# Side-chain chemistry of a nanobody against a fructose phosphotransferase

A largely helical protein surface that mixes hydrocarbon with charged groups poses a chemical problem: a binder must bury the greasy parts without stranding charges away from water. Our example is a bacterial protein-N(pi)-phosphohistidine--D-fructose phosphotransferase.

Target sequence: MKIVAVTACPTGIAHTYMAADVLTKTAHQLGIQIQVETQGAMGIENLLTPQDIARADIVLIASDIEVEQRGRFTGSKIHCVTIEEVLINPTAVIQRCQEL

Starting nanobody: EVQLVESGGGLVQPGGSLRLSCAASGRTFSINIMAWYRQAPGKGRELVAGITPNGLEFYADSVKGRFTISRDNAKNTLYLQMNSLRPEDTAVYYCVAEELYGSEDEDKSLYVKEYWGQGTLVTVSS

The predicted pose of the binder on its target:
């Protein structure tokens, strides 16, 4: 299974980058491929390409705001969660992606 | 409580290198995002680089490819290796720890507390 994810939060660096960190670590511990784009204080990093999105089984949007360039995900299977859900229980978030 | 003490600033020629260090006290170092901010004369503070507990690094566009952030959890020390320095890098550099903590109350909200060092001056001049 391959997940592509976007983390975004307007309120600082900690939420966006910590969410990306725990998703990456948790997916690797579960044997799941993941690529995580961040939309935080440093702008967009690790931008997901159209090829990345097309090859993914699901798009995980972990954000408290409208993510930039959301049109890229039209037609994809999308799972939306808040940043806080990721930070509290990243395993449950990723396991839910596997169930959809 | 977290205390942060920066060192390694100084005067350097354009194109030169410096390595900044930040000694942290407190057991929360390894679970915090650690970052470097800078403030040039007459300007606001800006984020330069950060690193997460599991080693995810992030950089301002203006320093990508020139600066490298790193951390040594055994020594509770954060580093910033600055290469190819330019006059516009002249600033006071601050070590920052960003601690996430949750409310014990029913809302389960996560809050951020920031801890700042005193700063170390980097001057890049001919």
């Amino acid at each position: 299974m391959k997940i592509v994810a976007v983390t975004a939060c307007p309120t600082g660096i900690a939420h966006t980058y910590m969410a990306a960190d725990v998703l990456t670590k948790t997916a690797h511990q579960l044997g799941i491929q993941i690529q995580v784009e961040t939309q935080g204080a440093m702008g967009i990093e690790n931008l997901l390409t159209p090829q990345d999105i097309a090859r993914a089984d699901i798009v995980l949007i972990a954000s408290d705001i409208e993510v930039e360039q959301r049109g890229r995900f039209t037609g994809s299977k999308i799972h939306c969660v808040t940043i806080e859900e990721v930070l509290i229980n990243p395993t449950a978030v990723i396991q839910r992606c596997q169930e959809l | 409580e977290v205390q942060l003490v920066e060192s390694g600033g100084g005067l350097v020629q354009p194109g030169g290198s410096l390595r900044l260090s930040c000694a942290a006290s407190g057991r929360t170092f390894s679970i915090n995002i650690m970052a470097w901010y800078r403030q040039a004369p007459g300007k606001g503070r800006e984020l330069v680089a950060g690193i997460t507990p599991n080693g995810l690094e992030f950089y301002a566009d203006s320093v990508k490819g020139r600066f490298t952030i790193s951390r040594d959890n055994a020594k509770n020390t954060l580093y910033l290796q600055m290469n190819s320095l330019r006059p516009e890098d002249t600033a006071v550099y601050y070590c920052v720890a960003e601690e996430l903590y949750g409310s014990e109350d029913e809302d389960k909200s996560l809050y951020v507390k920031e801890y700042w060092g005193q700063g170390t001056l980097v001057t890049v001049s001919s």

Structures and binding changes alike come from a model's assessment of each variant, not from measurement. Numbering is sequential along each chain, not by antibody convention. Each step edits the nanobody and is compared with the current lead, the best design so far.

## Step 1: p.Thr52Ile and p.Leu56Lys

In CDR2, Thr52 rests against target Tyr17 and hydrogen-bonds to target Asp21, while Leu56 touches target Ala20. With these edits, the target is predicted to find the binder a far looser partner. No reliable complex emerges. Isoleucine cannot keep the hydrogen bond, but either edit could be responsible.

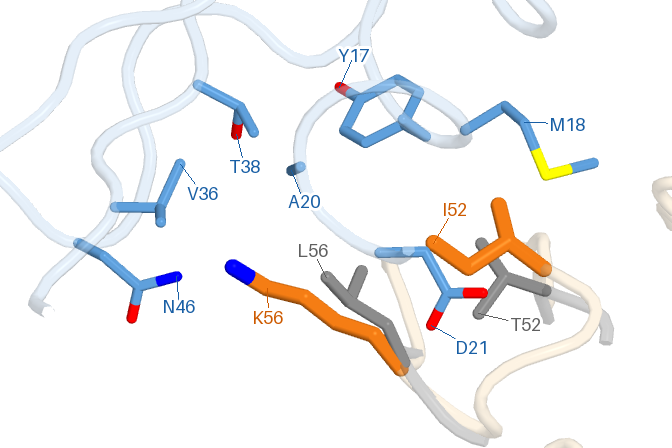
Edits p.Thr52Ile and p.Leu56Lys on the earlier pose, with old side chains gray, new ones orange, and target residues including Tyr17, Ala20 and Asp21 blue. These views use one predicted model apiece and draw its polar contacts as dashes; the text counts only contacts that most of the models share.

## Step 2: p.Leu56Ser and p.Val112Pro

Leu56 meets target Ala20, and Val112 in CDR3 meets target Ala14. After the edits, predicted affinity is much lower. The binder's placement is uncertain; serine may offer too little hydrocarbon, or proline may distort CDR3.

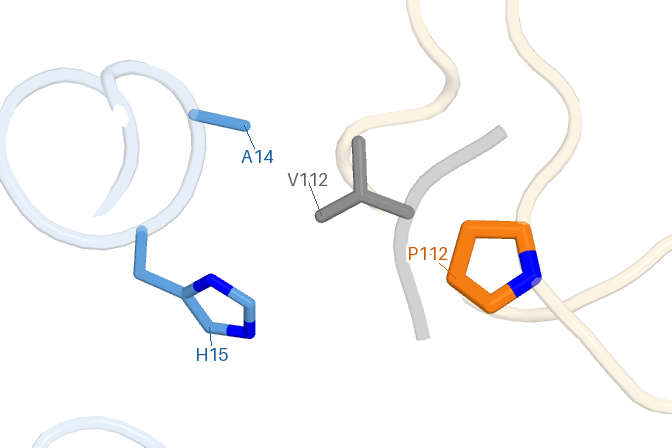
Edit p.Val112Pro on the earlier pose, near target Ala14 and His15.

## Step 3: p.Asn54Leu and p.Leu56Lys

Asn54 in CDR2 hydrogen-bonds to target Asp21 and Lys25, and Leu56 touches target Ala20. According to the prediction, this variant binds far worse than the current lead. It has no dependable pose. Lost hydrogen bonds or a charge beside nonpolar surface could explain this.

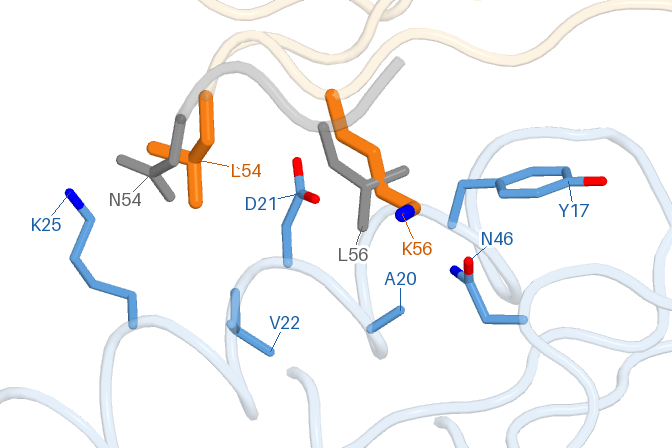
Edits p.Asn54Leu and p.Leu56Lys near target Ala20, Asp21 and Lys25.

## Step 4: p.Glu98Ile and p.Gly102Phe

In CDR3, Glu98 touches target Ile13 and hydrogen-bonds to the backbone of target Ala14; Gly102 has no lasting contact. With both edits included, the binder is expected to outbind the current lead, so both carry forward.

Ile98 only grazes those same residues, while Phe102 reaches target Leu87 and Ile88. Binder Ile33 loses contact with target Ile13. Covering more hydrocarbon, removing a partly buried charge, or both may help.

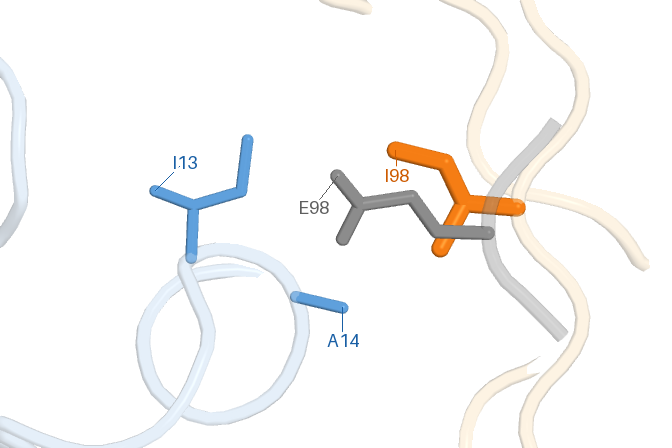
Edit p.Glu98Ile near target Ile13 and Ala14.

## Step 5: p.Tyr59Trp and p.Leu100Arg

Tyr59 in CDR2 brushes target Met42 and Glu45, while Leu100 in CDR3 covers target Ala14 and Met18. The model reports severely impaired binding. No convincing arrangement is found. Arginine probably suits that nonpolar patch poorly, though tryptophan's bulk may also matter.

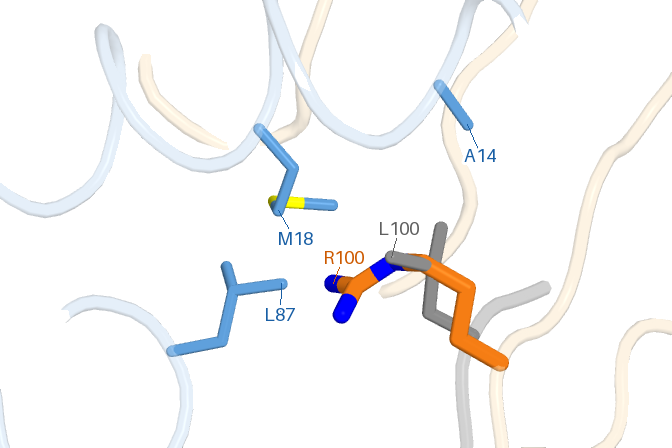
Edit p.Leu100Arg on the earlier pose, near target Ala14 and Met18.

## Step 6: p.Leu56Val and p.Tyr59Phe

Leu56 touches target Ala20, and Tyr59 skims target Met42 and Glu45. If both edits are introduced, the target is expected to find a much looser partner. The pose becomes unreliable, and the old contacts do not explain so large a loss from conservative edits.

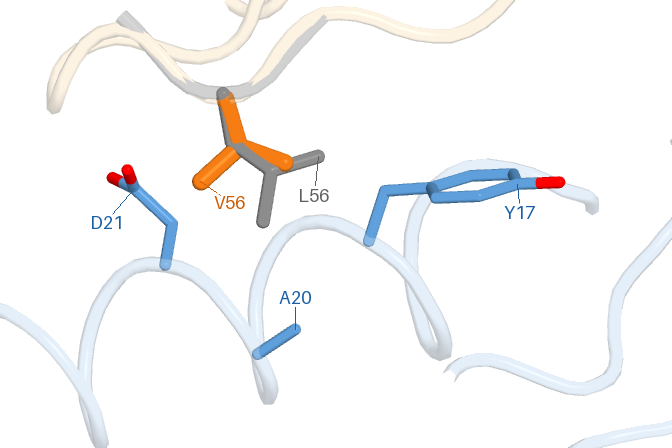
Edit p.Leu56Val on the earlier pose, near target Tyr17, Ala20 and Asp21.

## Step 7: p.Asn54Ile and p.Leu100Gln

Asn54 hydrogen-bonds to target Asp21 and touches target Lys25; Leu100 covers target Ala14 and Met18. After the edits, computed affinity is much lower.

Ile54 adds contact with target Thr24 but retains only the backbone hydrogen bond. Gln100 touches target Met18 and bonds to the backbone of target Ala14, which may not repay the cost of burying an amide.

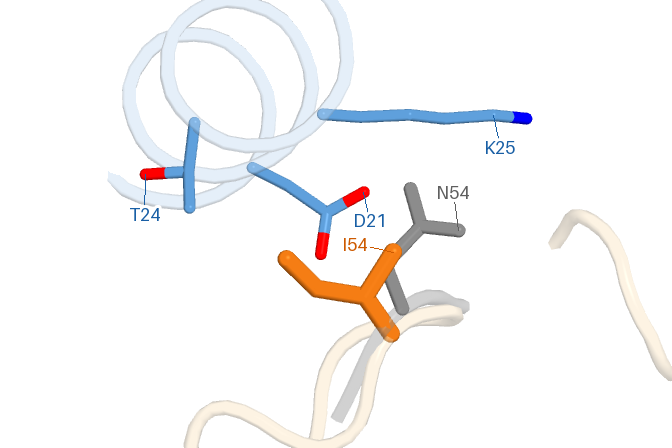
Edit p.Asn54Ile near target Asp21, Thr24 and Lys25.

## Step 8: p.Leu56Trp and p.Tyr111Asp

Leu56 reaches only target Ala20, and Tyr111 in CDR3 has no persistent contact. According to the prediction, this variant binds better than the current lead, and both edits are kept.

Trp56 spreads over the target's helical Tyr17, Ala20, Asp21 and Thr24 and its strand residues Val36 and Thr38. Binder Lys64 and Leu100 gain packing against target Glu45 and His15, respectively. Asp111 remains unengaged, so the broad indole is the likelier contributor, although it is not tested alone.

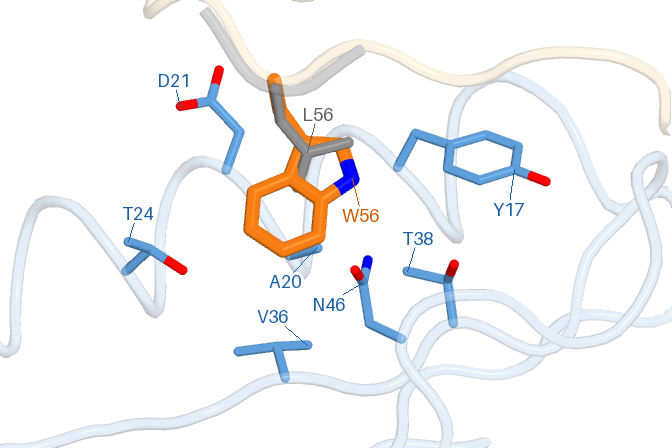
Edit p.Leu56Trp near target Tyr17, Ala20, Val36 and Thr38.

## Step 9: p.Asn54Phe and p.Trp56Leu

Asn54 hydrogen-bonds to target Asp21 and Lys25, while Trp56 spans the target's helix and strand. With these edits included, the binder is predicted to track the current lead closely, and the lead stays.

Phe54 lies against target Asp21 and Lys25, keeping the backbone hydrogen bond, while Leu56 reaches only target Ala20. A gain at one position may offset a loss at the other.

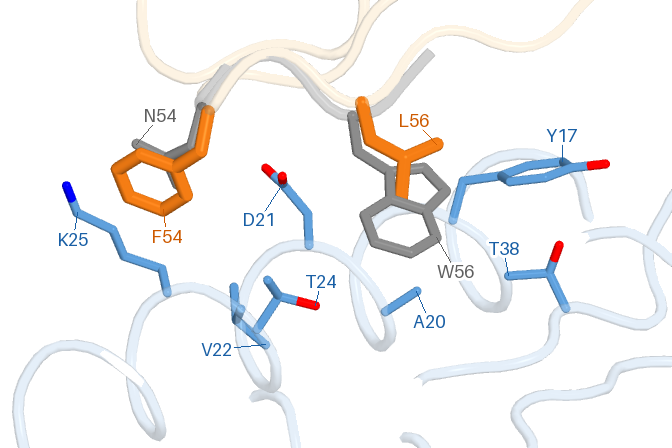
Edits p.Asn54Phe and p.Trp56Leu near target Ala20, Asp21 and Lys25.

## Step 10: p.Asn54Lys and p.Leu100Arg

Asn54 bonds to target Asp21 and Lys25; Leu100 contacts target Ala14, His15 and Met18. The model output is greatly impaired binding, with no trustworthy pose. Lysine may be repelled by target Lys25, and arginine may again put charge against hydrocarbon.

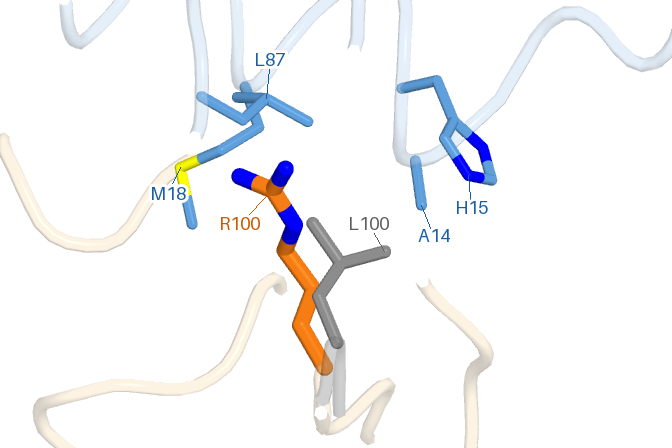
Edit p.Leu100Arg on the earlier pose, near target Ala14, His15 and Met18.

## Step 11: p.Phe58Leu and p.Leu110Ile

Phe58 in CDR2 sits against target Tyr17 and Met42, and Leu110 in CDR3 against target His15 and Leu87. These edits are predicted to give the target a far looser partner. The geometry is unresolved, but since both positions stay hydrophobic, shape probably matters.

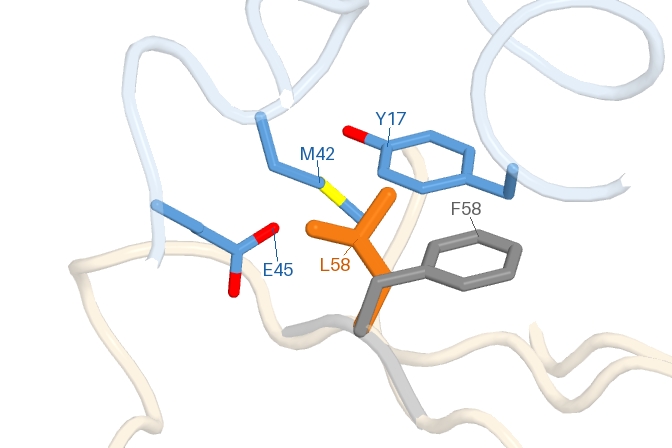
Edit p.Phe58Leu on the earlier pose, near target Tyr17 and Met42.

## Step 12: p.Asn54Phe and p.Val112Thr

Asn54 bonds to target Asp21 and Lys25, while Val112 lightly brushes target Ala14 and His15. After the edits, predicted affinity is higher, and both join the current lead.

Phe54 keeps the backbone bond and the packing, Thr112 stays peripheral, and binder Leu100 loses target His15. The ring may cover the hydrocarbon stem of target Lys25. That fits the proposed offset in step 9, though threonine could contribute.

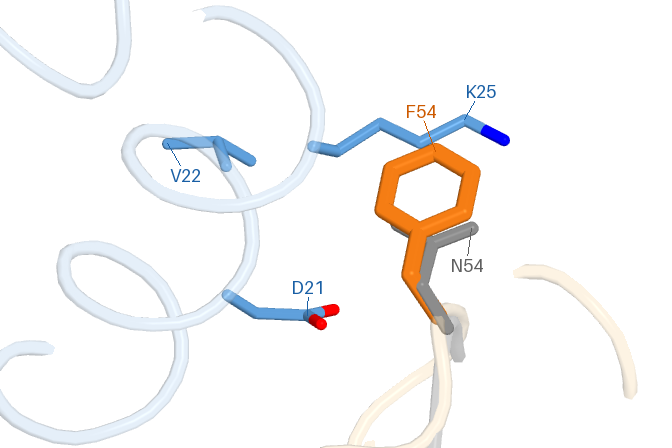
Edit p.Asn54Phe near target Asp21, Val22 and Lys25.

## Step 13: p.Phe54Leu and p.Trp56Leu

Phe54 covers target Asp21 and Lys25; Trp56 covers target Tyr17, Ala20, Asp21, Val36 and Thr38. According to the prediction, the variant binds far worse than the current lead. Leu54 keeps the same neighbours, but Leu56 makes only glancing contacts. Leucines apparently cannot replace these flat rings together.

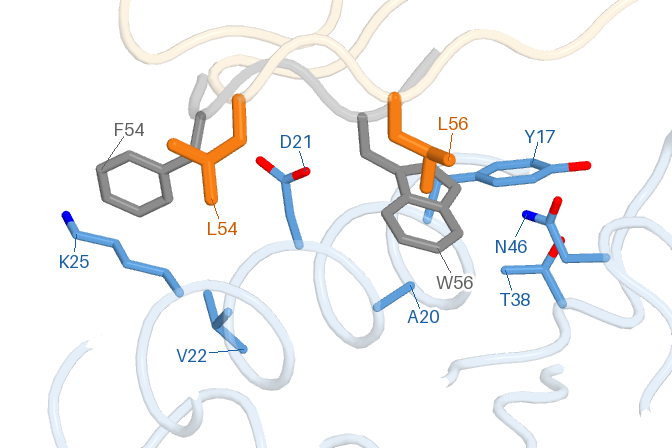
Edits p.Phe54Leu and p.Trp56Leu near target Tyr17, Asp21 and Lys25.

## Step 14: p.Trp56Leu and p.Lys108Gly

Trp56 bridges the target's helix and strand, and Lys108 in CDR3 grazes target Glu84. As long as these edits are included, the binder is expected to underperform the current lead. Gly108 stays marginal, while Leu56 holds only target Ala20 and Asp21, suggesting that reduced coverage is the cost.

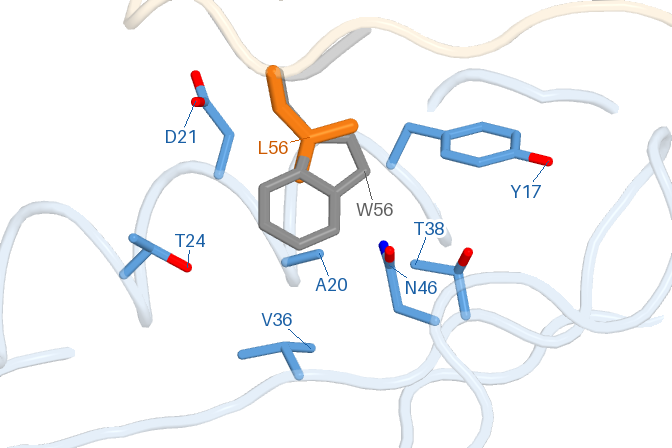
Edit p.Trp56Leu near target Ala20, Asp21, Val36 and Thr38.

## Step 15: p.Phe54Asn and p.Trp56Met

Phe54 lies on target Asp21 and Lys25, and Trp56 extends from that helix to the strand. The model reports impaired binding. Asn54 regains its side-chain hydrogen bonds, but Met56 touches only target Ala20. A flexible chain seems a poor substitute for the indole.

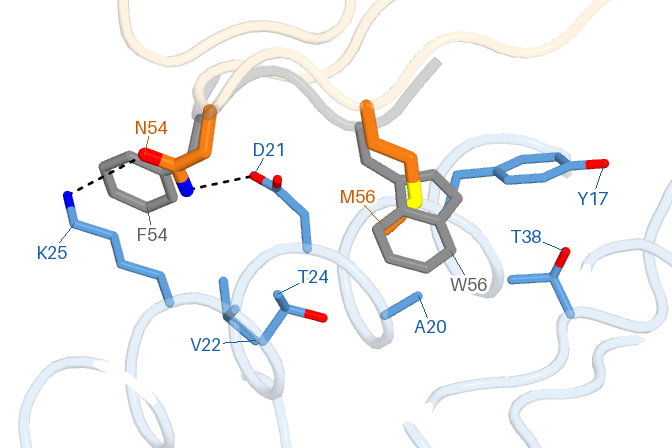
Edits p.Phe54Asn and p.Trp56Met near target Ala20, Asp21 and Lys25.

## Step 16: p.Phe54Asn and p.Phe58Trp

Phe54 meets target Asp21 and Lys25; Phe58 meets target Ile13, Tyr17 and Met42. With these edits, the target is predicted to find a much looser partner.

Asn54 hydrogen-bonds to target Asp21. Binder Trp58 and Ile98 lose target Ile13, and framework Ala60 loses target Met42. The larger ring may push its neighbours off the target.

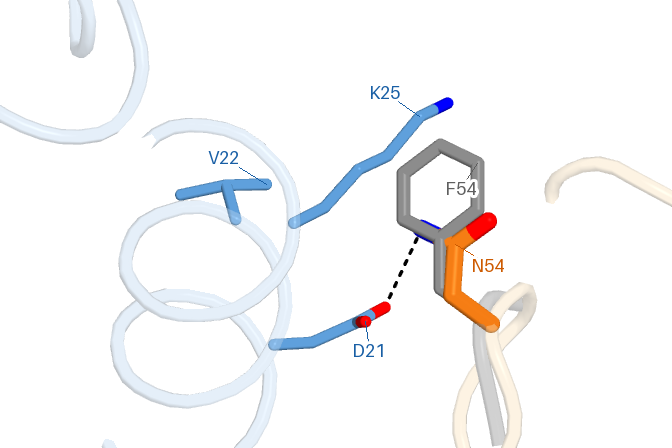
Edit p.Phe54Asn near target Asp21, Val22 and Lys25.

## Step 17: p.Trp56Leu and p.Phe102Asp

Trp56 spans the target's helix and strand, and Phe102 touches target Ile88. After the edits, modelled affinity is lower. Leu56 retains only target Ala20, and Asp102 finds no stable partner. Binder Leu100 gains target Leu87, while binder Leu110 loses target His15. Less buried hydrocarbon is a plausible cause.

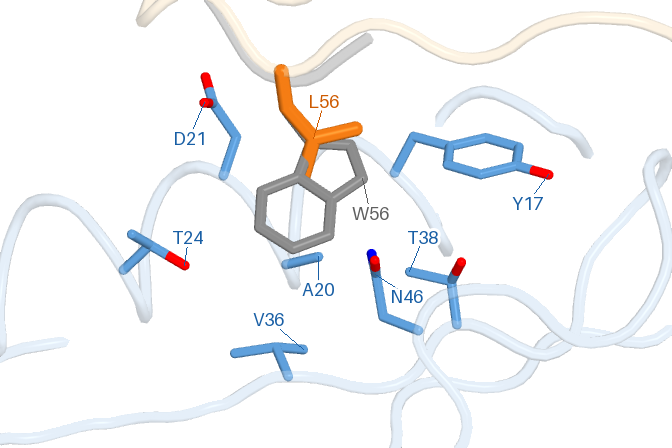
Edit p.Trp56Leu near target Tyr17, Ala20 and Val36.

## Step 18: p.Thr52Asn and p.Phe58Leu

Thr52 touches target Tyr17 and bonds to target Asp21; Phe58 contacts target Ile13, Tyr17 and Met42. According to the prediction, this variant binds far worse than the current lead. It cannot be placed reliably, perhaps because both edits disturb the fit around target Tyr17.

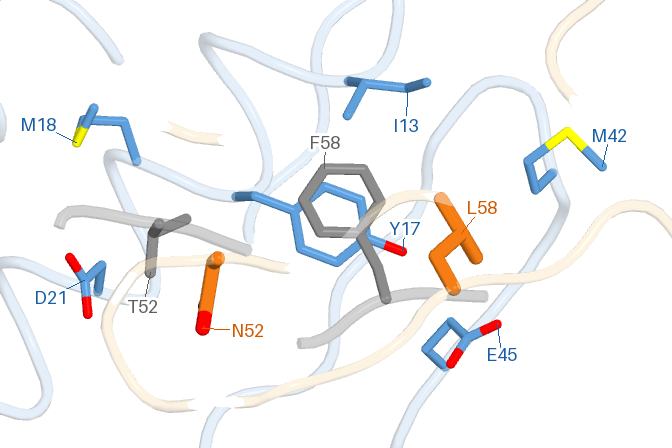
Edits p.Thr52Asn and p.Phe58Leu near target Tyr17, Asp21 and Met42.

## The resulting design

The step 12 variant ranks best, with a confidently modelled interface and far better predicted binding than the start. It carries p.Asn54Phe, p.Leu56Trp, p.Glu98Ile, p.Gly102Phe, p.Tyr111Asp and p.Val112Thr.

Final nanobody: EVQLVESGGGLVQPGGSLRLSCAASGRTFSINIMAWYRQAPGKGRELVAGITPFGWEFYADSVKGRFTISRDNAKNTLYLQMNSLRPEDTAVYYCVAIELYFSEDEDKSLDTKEYWGQGTLVTVSS

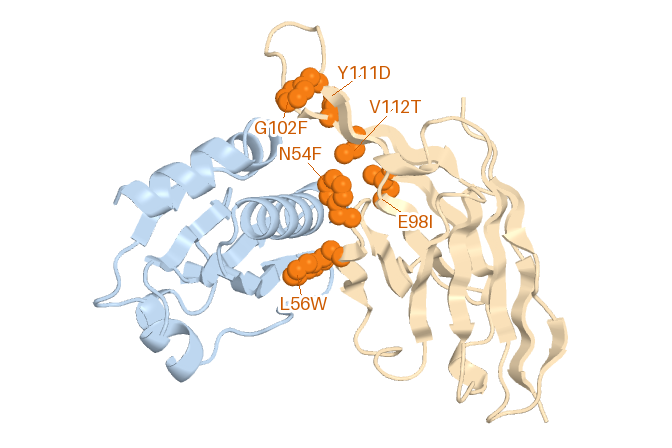
The final complex, with the target pale blue, the binder pale orange and side chains that differ from the start as orange spheres.

## What this target wants from a binder

In CDR2, the predictions favor fitted aromatic rings: Trp56 spanning the target's helix and strand, Phe58 against target Ile13, Tyr17 and Met42, and probably Phe54 beside target Lys25. Thr52 and the backbone at position 54 supply hydrogen bonds to target Asp21, and framework Lys64 forms a salt bridge with target Glu45.

In CDR3, they favor nonpolar side chains: Ile98 on target Ile13, Leu100 on target Ala14 and Met18, Phe102 on target Ile88, and Leu110 on target His15 and Leu87.

They disfavor variants with polar or charged residues at binder position 100, smaller side chains at 56, leucine, isoleucine or lysine at 54, or the replacements tried at 52 and 58. Because the edits come in pairs, each single-position preference remains an inference.